# Substitutions in a nanobody designed against an SsgA family regulator

The starting design is a 113-residue nanobody directed at an SsgA family sporulation/cell division regulator from Micrococcales. All structures and binding effects here are computed estimates, not measurements.

Target: MNQDTYDVTTVIHAHLILSDSTTTDVAIELGYRASDPFAIHAEFVCGDSTTTWLLARDLFDQGLVSDQDSAAGDGDVHIWRDEDLDYLLLSLTGALGTALLAAPAEPLERFMDETHVRVPVGMESDRFDSALDAFVASILTT

Starting nanobody: QVQLQESGGGLVQPGGSLRLSCAASGTSFRLAIAGWYRQAPGKERELVASIIADGTIKYAESVEGRFTISRDNVKNTLYLQMNSLKPEDTAMYYCRDTISDSWGQGTQVTVSS

Backbone model:
């Protein structure tokens, strides 16, 4: 029973690039809701496989203005932008090695702009407190 | 590490053609995201054409319809076919492998009568 509703959604068509330079299409389904204002729900769809990540909104904001030497993120995920190609590059490291995704930056920028319209940067705590209050109210009213 | 070597530049008359080649050696990614850049004297380096491994291509407006980028995965070589050359195409042309941020030494293209 799925009750999830997103305030902003998009699908980004990306290229998964393997170490032998072959590529596979990946759909990145992004969702944002004001009740969870710090997070982007990212669903990576490749053929029959689907992987879901909950990523910081700030990670995408930083990645869109970072070059490779100053890539946003740490650990398993690094994001940067190639300005000449207008592509966002995502490095994902797992147990089997590193995968590289290349996605057009403009659709992601539009998605991020829409999230900023719903909850401006710096206003996330007001939305989080409202969602917490609603949750507490739902528990307390029987 | 990717090593890049450009060739095929030269002097040509307006309306002429040249074909640039960029041979890549080294490991991994084999020009999976790659492009040609150019720099005229006193100007910033600018993107001319780029290609992703599955054939997605971008051209600068000033060259669209005249230049064709292509890639040979077996030879690990990037090409730029330049037709209908104009004096404003005069520049040093560089090959770039975007993933490794590697650049070749450049090959000079001069278009003059």
């Amino acid at each position: 029973m799925n009750q999830d509703t997103y305030d902003v959604t998009t699908v980004i068509h990306a290229h998964l690039i393997l170490s032998d330079s072959t590529t596979t299409d990946v759909a990145i389904e992004l969702g944002y809701r004001a009740s969870d204002p710090f997070a982007i729900h990212a669903e990576f769809v490749c053929g029959d496989s689907t992987t879901t990540w909950l990523l910081a909104r700030d990670l995408f904001d930083q990645g869109l203005v970072s070059d490779q030497d100053s890539a946003a993120g740490d650990g398993d995920v690094h994001i940067w932008r190639d300005e000449d190609l207008d592509y966002l590059l995502l490095s994902l490291t797992g147990a089997l090695g590193t995968a590289l995704l290349a996605a057009p930056a403009e659709p992601l920028e539009r998605f991020m702009d829409e999230t900023h319209v719903r909850v401006p940067v710096g206003m996330e705590s007001d939305r989080f407190d409202s969602a917490l209050d609603a949750f507490v109210a739902s528990i307390l009213t029987t | 590490q990717v090593q890049l070597q450009e060739s095929g530049g030269g002097l040509v008359q307006p309306g002429g053609s040249l074909r640039l080649s960029c041979a890549a050696s080294g490991t991994s990614f084999r020009l999976a995201i790659a492009g040609w850049y150019r720099q005229a004297p006193g100007k910033e380096r600018e993107l001319v054409a780029s290609i992703i491994a599955d054939g997605t291509i971008k051209y600068a407006e000033s060259v669209e319809g005249r230049f064709t980028i292509s890639r040979d995965n077996v030879k690990n070589t990037l090409y730029l076919q330049m037709n209908s050359l104009k004096p404003e195409d005069t520049a040093m042309y560089y090959c770039r492998d975007t993933i490794s941020d590697s650049w070749g030494q450049g090959t000079q293209v001069t278009v003059s009568s």

Numbering is sequential along each chain, not by an antibody scheme. The nanobody sits mainly against the target's strands. In CDR1, F29 lies along target I17, L18 and S19, and I33 touches I17. In CDR2, I52 rests against target H15 and Y87. In CDR3, R96 forms salt bridges with target D82 and D84, while I99 meets target Q68 and L100. Framework Y37 hydrogen-bonds to target D84.

## 1. F29->M, I52->P

Predicted binding is reduced relative to the starting design, and the variant cannot be placed reliably. Methionine removes the ring lying along target I17 to S19, while proline constrains the CDR2 backbone beside target H15 and Y87. Either could be responsible.

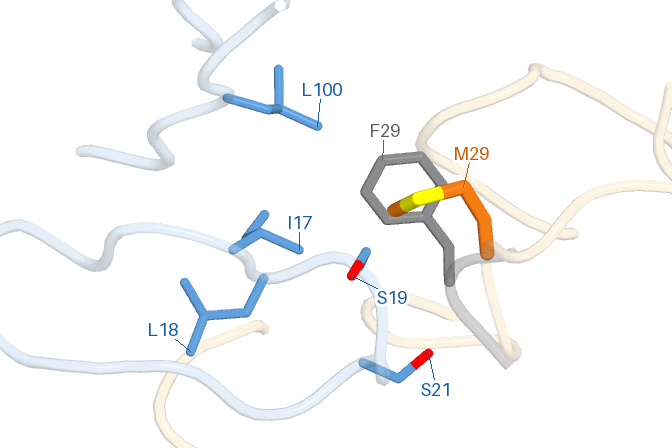
F29->M near target I17, L18 and S19, with the old side chain gray, the new one orange and target residues blue. Dashes in these pictures mark polar contacts in a single prediction; only those that persist from model to model count as bonds in the text.

## 2. F29->Y, R96->S

This pair also gives a poorer predicted binder, with no dependable placement. Tyrosine keeps the aromatic ring, but serine cannot replace the salt bridges to target D82 and D84, making R96->S the likelier cause.

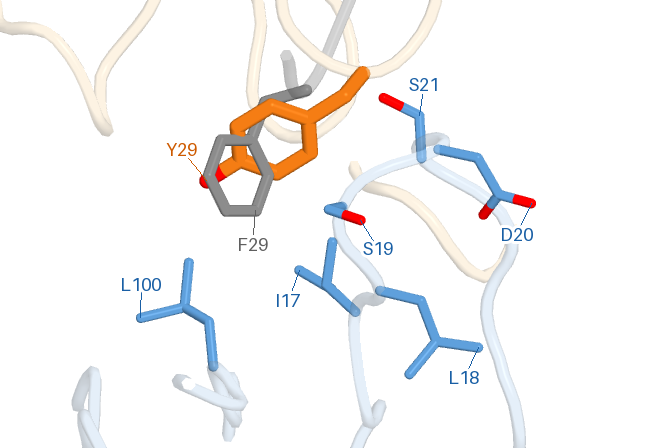
F29->Y near target I17, S19 and L100, with the variant laid onto the earlier design's pose.

## 3. T98->A

Predicted affinity is higher, and this variant becomes the current lead. Both side chains only graze target Q68, D82, L85 and L89, while binder L47 loses contact with target D84 and binder I52 with H15. An unfavorable approach between binder D54 and target D25 also disappears. That may help, but the contacts offer no clear explanation.

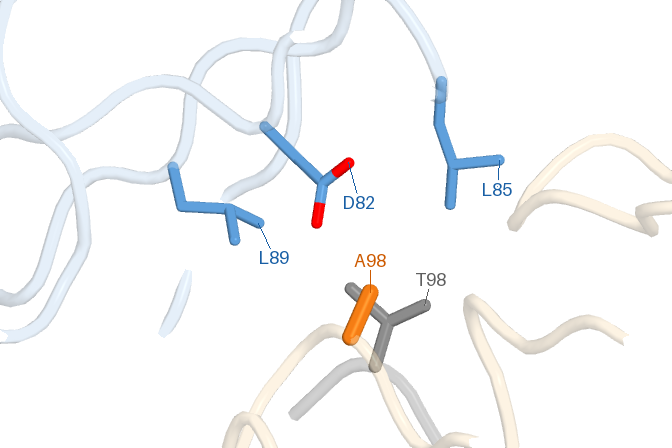
T98->A beside target D82, L85 and L89.

## 4. R30->E, A53->Y

Predicted binding is sharply reduced, and the pose becomes uncertain. R30 bonded to target S21 through the backbone, and glutamate reverses its charge. A53 fitted against target I17 and T23, where tyrosine may be too bulky.

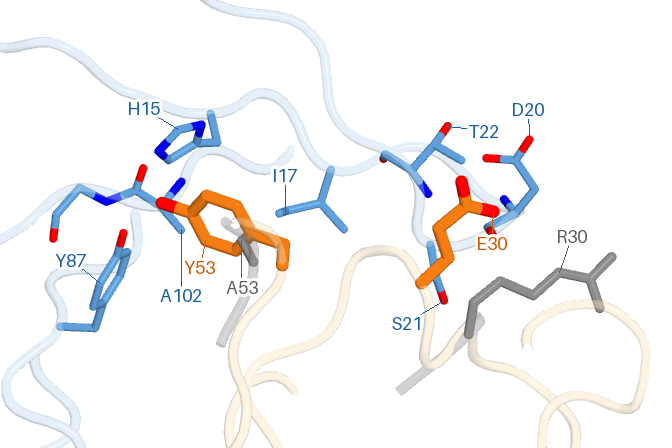
A53->Y and R30->E near target H15, I17 and S21, with the variant laid onto the earlier design's pose.

## 5. R30->G, L31->Y, S50->D, D101->N

The variant is a poorer predicted binder than the current lead and has no trustworthy pose. D101->N removes a negative charge near target D69, but S50->D adds one beside hydrophobic target L85. L31 had no consistent contact, and R30 made a backbone bond to target S21. No single cause can be separated.

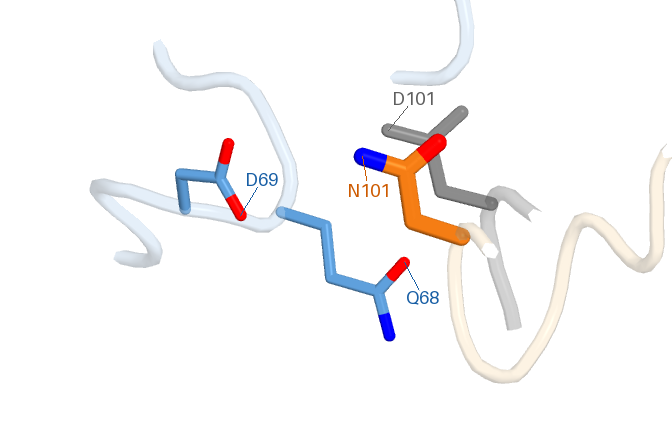
D101->N near target Q68 and D69.

## 6. I99->P

Predicted binding is essentially unchanged, and the lead stays. Like isoleucine, proline makes a backbone hydrogen bond to target Q68 and touches target L100, suggesting that neither contact needs a particular side chain.

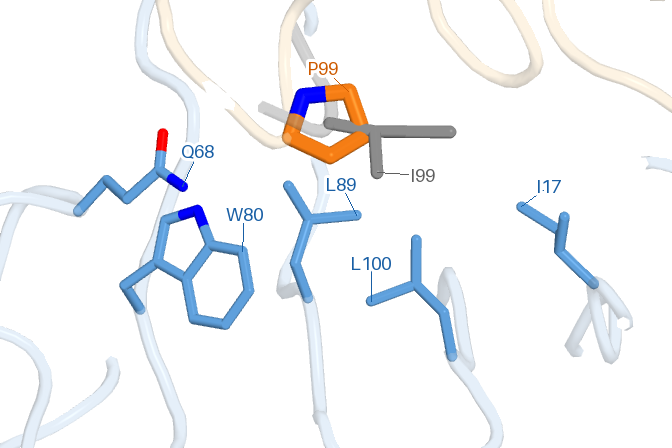
I99->P among target Q68, W80 and L100.

## 7. F29->Y, R30->G

Predicted affinity is much higher, and both substitutions are carried forward. In the preceding lead, F29 only skimmed target S19 and S21. Y29 now lies against hydrophobic target I17 and L100 and makes a backbone hydrogen bond to S21, whereas position 30 loses its own. Glycine may give the loop freedom to seat the ring. Each substitution appeared earlier in a poorer variant, so the accompanying changes evidently matter.

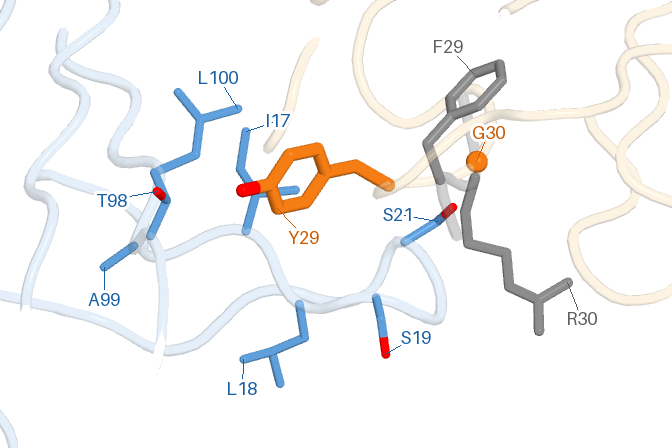
F29->Y and R30->G near target I17, S21 and L100.

## 8. G30->F, A98->T

The result is a far poorer predicted binder. F30 takes over the backbone bond to target S21 from Y29, which shifts toward target L18 and S19, and binder A53 loses target I17. The restored threonine presses against target D82. Variant 3 also favors alanine at binder position 98, although losing glycine's flexibility may contribute.

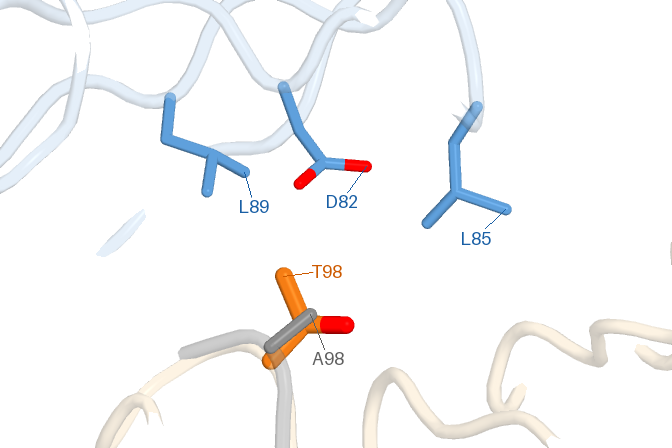
A98->T beside target D82, L85 and L89.

## 9. I33->V, A53->G, I99->E, D101->N

Predicted binding is improved, giving a new lead. The smaller V33 and G53 draw back from target I17. E99 also leaves I17 but retains target Q68 and L100, and N101 gains a backbone bond to Q68. Meanwhile, binder Y29 adds contacts with target L18 and S19 and a hydrogen bond to the backbone of target A99. Trimming side chains may let the tyrosine settle, though no substitution can be credited alone.

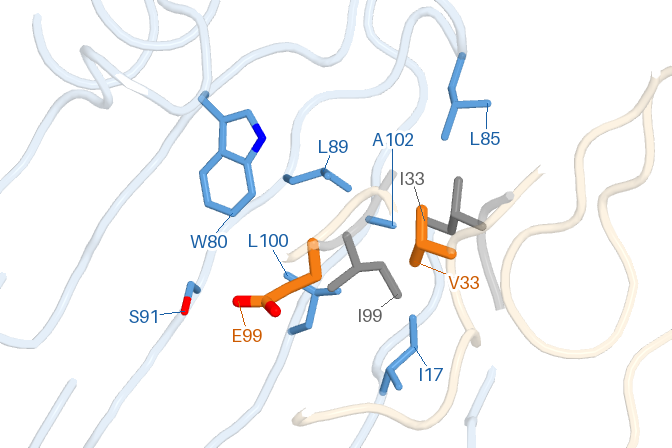
I99->E and I33->V near target I17, L89 and L100.

## 10. A32->P, V33->W

Predicted affinity is much lower, and no convincing pose emerges. A32 touched target I17, and V33 lay loosely among target I17, L85, L89 and L100. Tryptophan may overfill this hydrophobic space, and proline may distort CDR1.

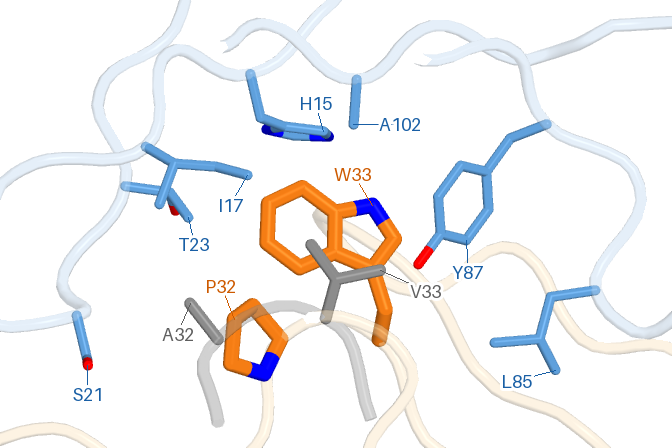
V33->W and A32->P near target I17, L85 and Y87.

## 11. I52->V, G53->A, T56->S, E99->I

Predicted binding is reduced. V52 keeps target Y87 but loses H15 and L85, A53 moves against H15, and S56 drops threonine's hydrogen bond to H15. I99 contacts the target much as glutamate did. Binder Y29 gives up the contacts gained in variant 9, which may outweigh the new ones made by binder V33, L47 and D54.

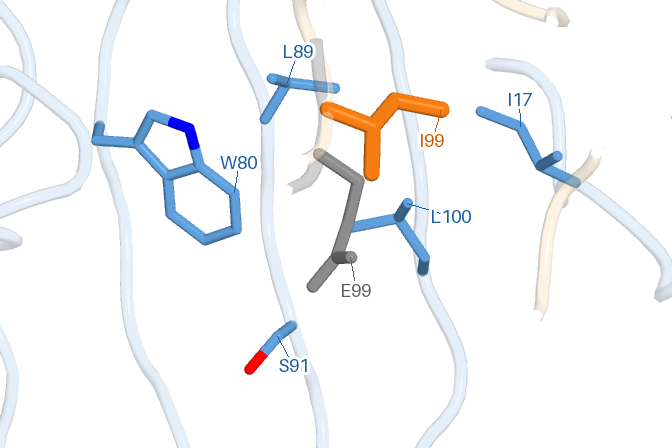
E99->I near target I17, W80 and L100.

## 12. S28->I, I52->T

This variant is a much poorer predicted binder. Position 28 stays peripheral, near target S19. T52 retains target Y87 but loses H15 and L85, and the backbone bonds from binder G30 to target S21 and binder N101 to target Q68 disappear. A polar hydroxyl may suit the partly hydrophobic site around position 52 poorly.

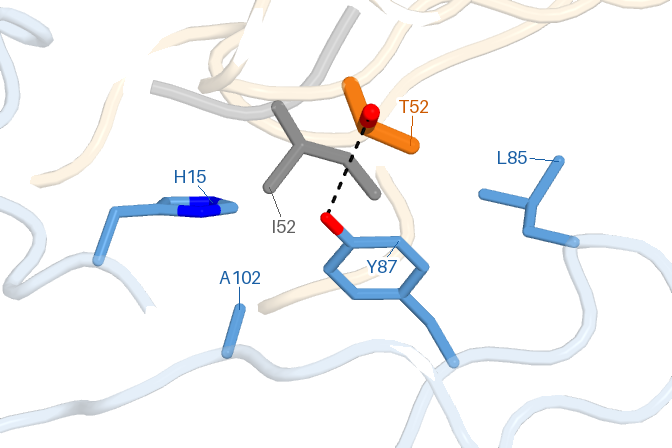
I52->T among target H15, L85 and Y87.

## 13. A32->G, I52->R, T56->D, S100->G

Predicted affinity falls steeply, and the binder's position is unresolved. G32 lacks the methyl that met target I17, and binder S100 had only brushed target Q68. Charges replace both I52, which lay against target H15, L85 and Y87, and T56, which bonded to H15. These CDR2 changes are plausible causes but are not isolated.

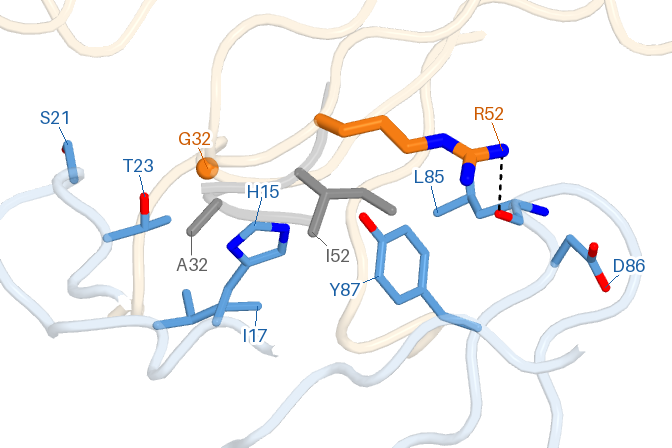
I52->R and A32->G near target H15, I17 and Y87.

## 14. I52->V, G55->S

The pair makes a better predicted binder and becomes the current lead. V52 gives up target L85, keeps H15 and Y87, and adds a backbone hydrogen bond to H15. Where glycine had no lasting contact, S55 hydrogen-bonds to target D25, a natural partner for a hydroxyl. Framework R71 gains a bond to the backbone of target S21, while binder Y29 and N101 lose their backbone bonds to target S21 and Q68. Valine also appeared in the poorer variant 11, so any benefit from it probably depends on its neighbors.

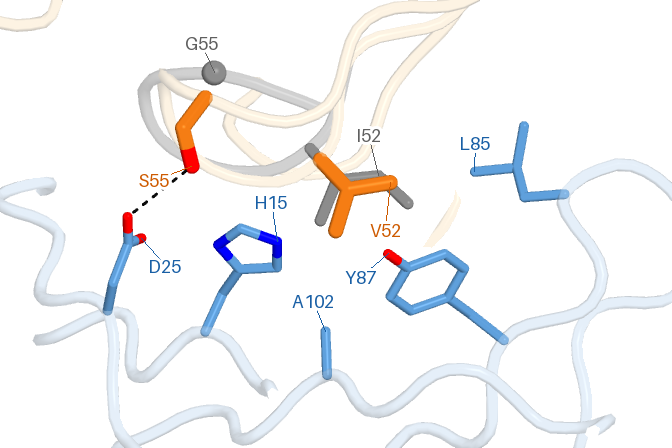
I52->V and G55->S near target H15, D25 and Y87.

## 15. V52->L, S55->T

Predicted binding is greatly reduced despite the conservative chemistry. L52 still touches target H15 but loses the backbone bond and target Y87, and T55 no longer engages target D25. CDR1 contacts also shift, with binder A32 moving from target I17 to S21. Both side chains grow, which may displace a closely fitted CDR2.

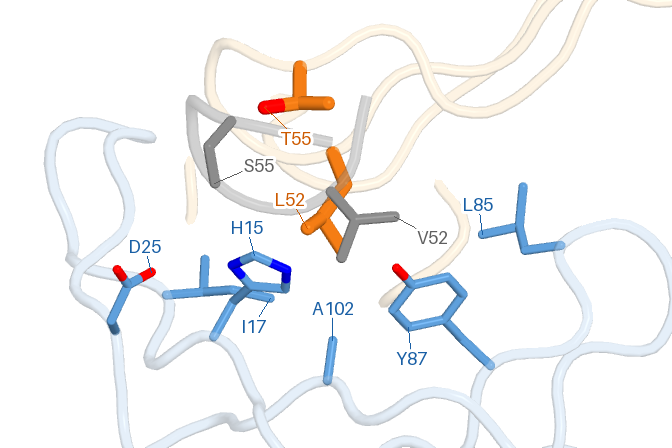
V52->L and S55->T near target H15, D25 and Y87.

## Final design

Variant 14 is the best overall, with far higher predicted affinity than the start and a confidently modelled interface. It carries F29->Y, R30->G, I33->V, I52->V, A53->G, G55->S, T98->A, I99->E and D101->N.

Final nanobody: QVQLQESGGGLVQPGGSLRLSCAASGTSYGLAVAGWYRQAPGKERELVASIVGDSTIKYAESVEGRFTISRDNVKNTLYLQMNSLKPEDTAMYYCRDAESNSWGQGTQVTVSS

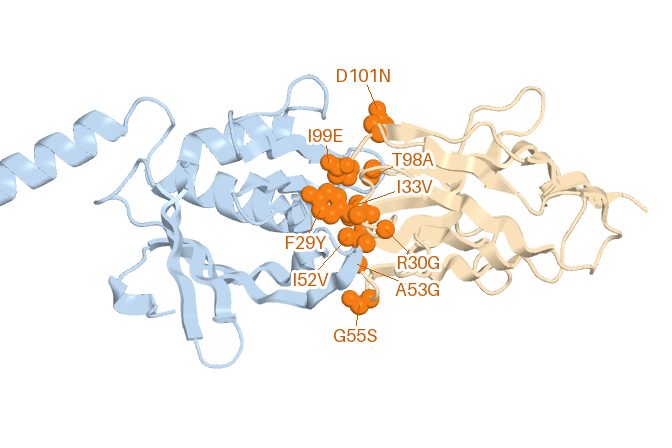
The final complex, with the target pale blue, the binder pale orange and side chains that differ from the start as orange spheres.

## What the predictions favor

In CDR1, the predictions favor Y29 lying across target I17, L18, S19, A99 and L100 and hydrogen-bonding to target T98. Compact residues follow it: G30 bonds to target S21, A32 meets target I17, and V33 meets target L89.

In CDR2, they favor a small, branched hydrophobic residue at position 52 against target H15 and Y87, with glycine next to it. Short polar side chains at binder positions 54, 55 and 56 hydrogen-bond to target T23, D25 and H15, respectively.

Target D82 and D84 are matched by the positive charge of binder R96, with framework Y37 also bonding to D84. In CDR3, alanine is preferred to threonine at position 98, while position 99 keeps its main contacts with varied side chains.

The changes to avoid are bulky residues at binder positions 30, 33 and 53, proline, leucine or polar residues at 52, threonine at 55, and loss of R96. These cautions are inferences, since each comes from variants with several substitutions.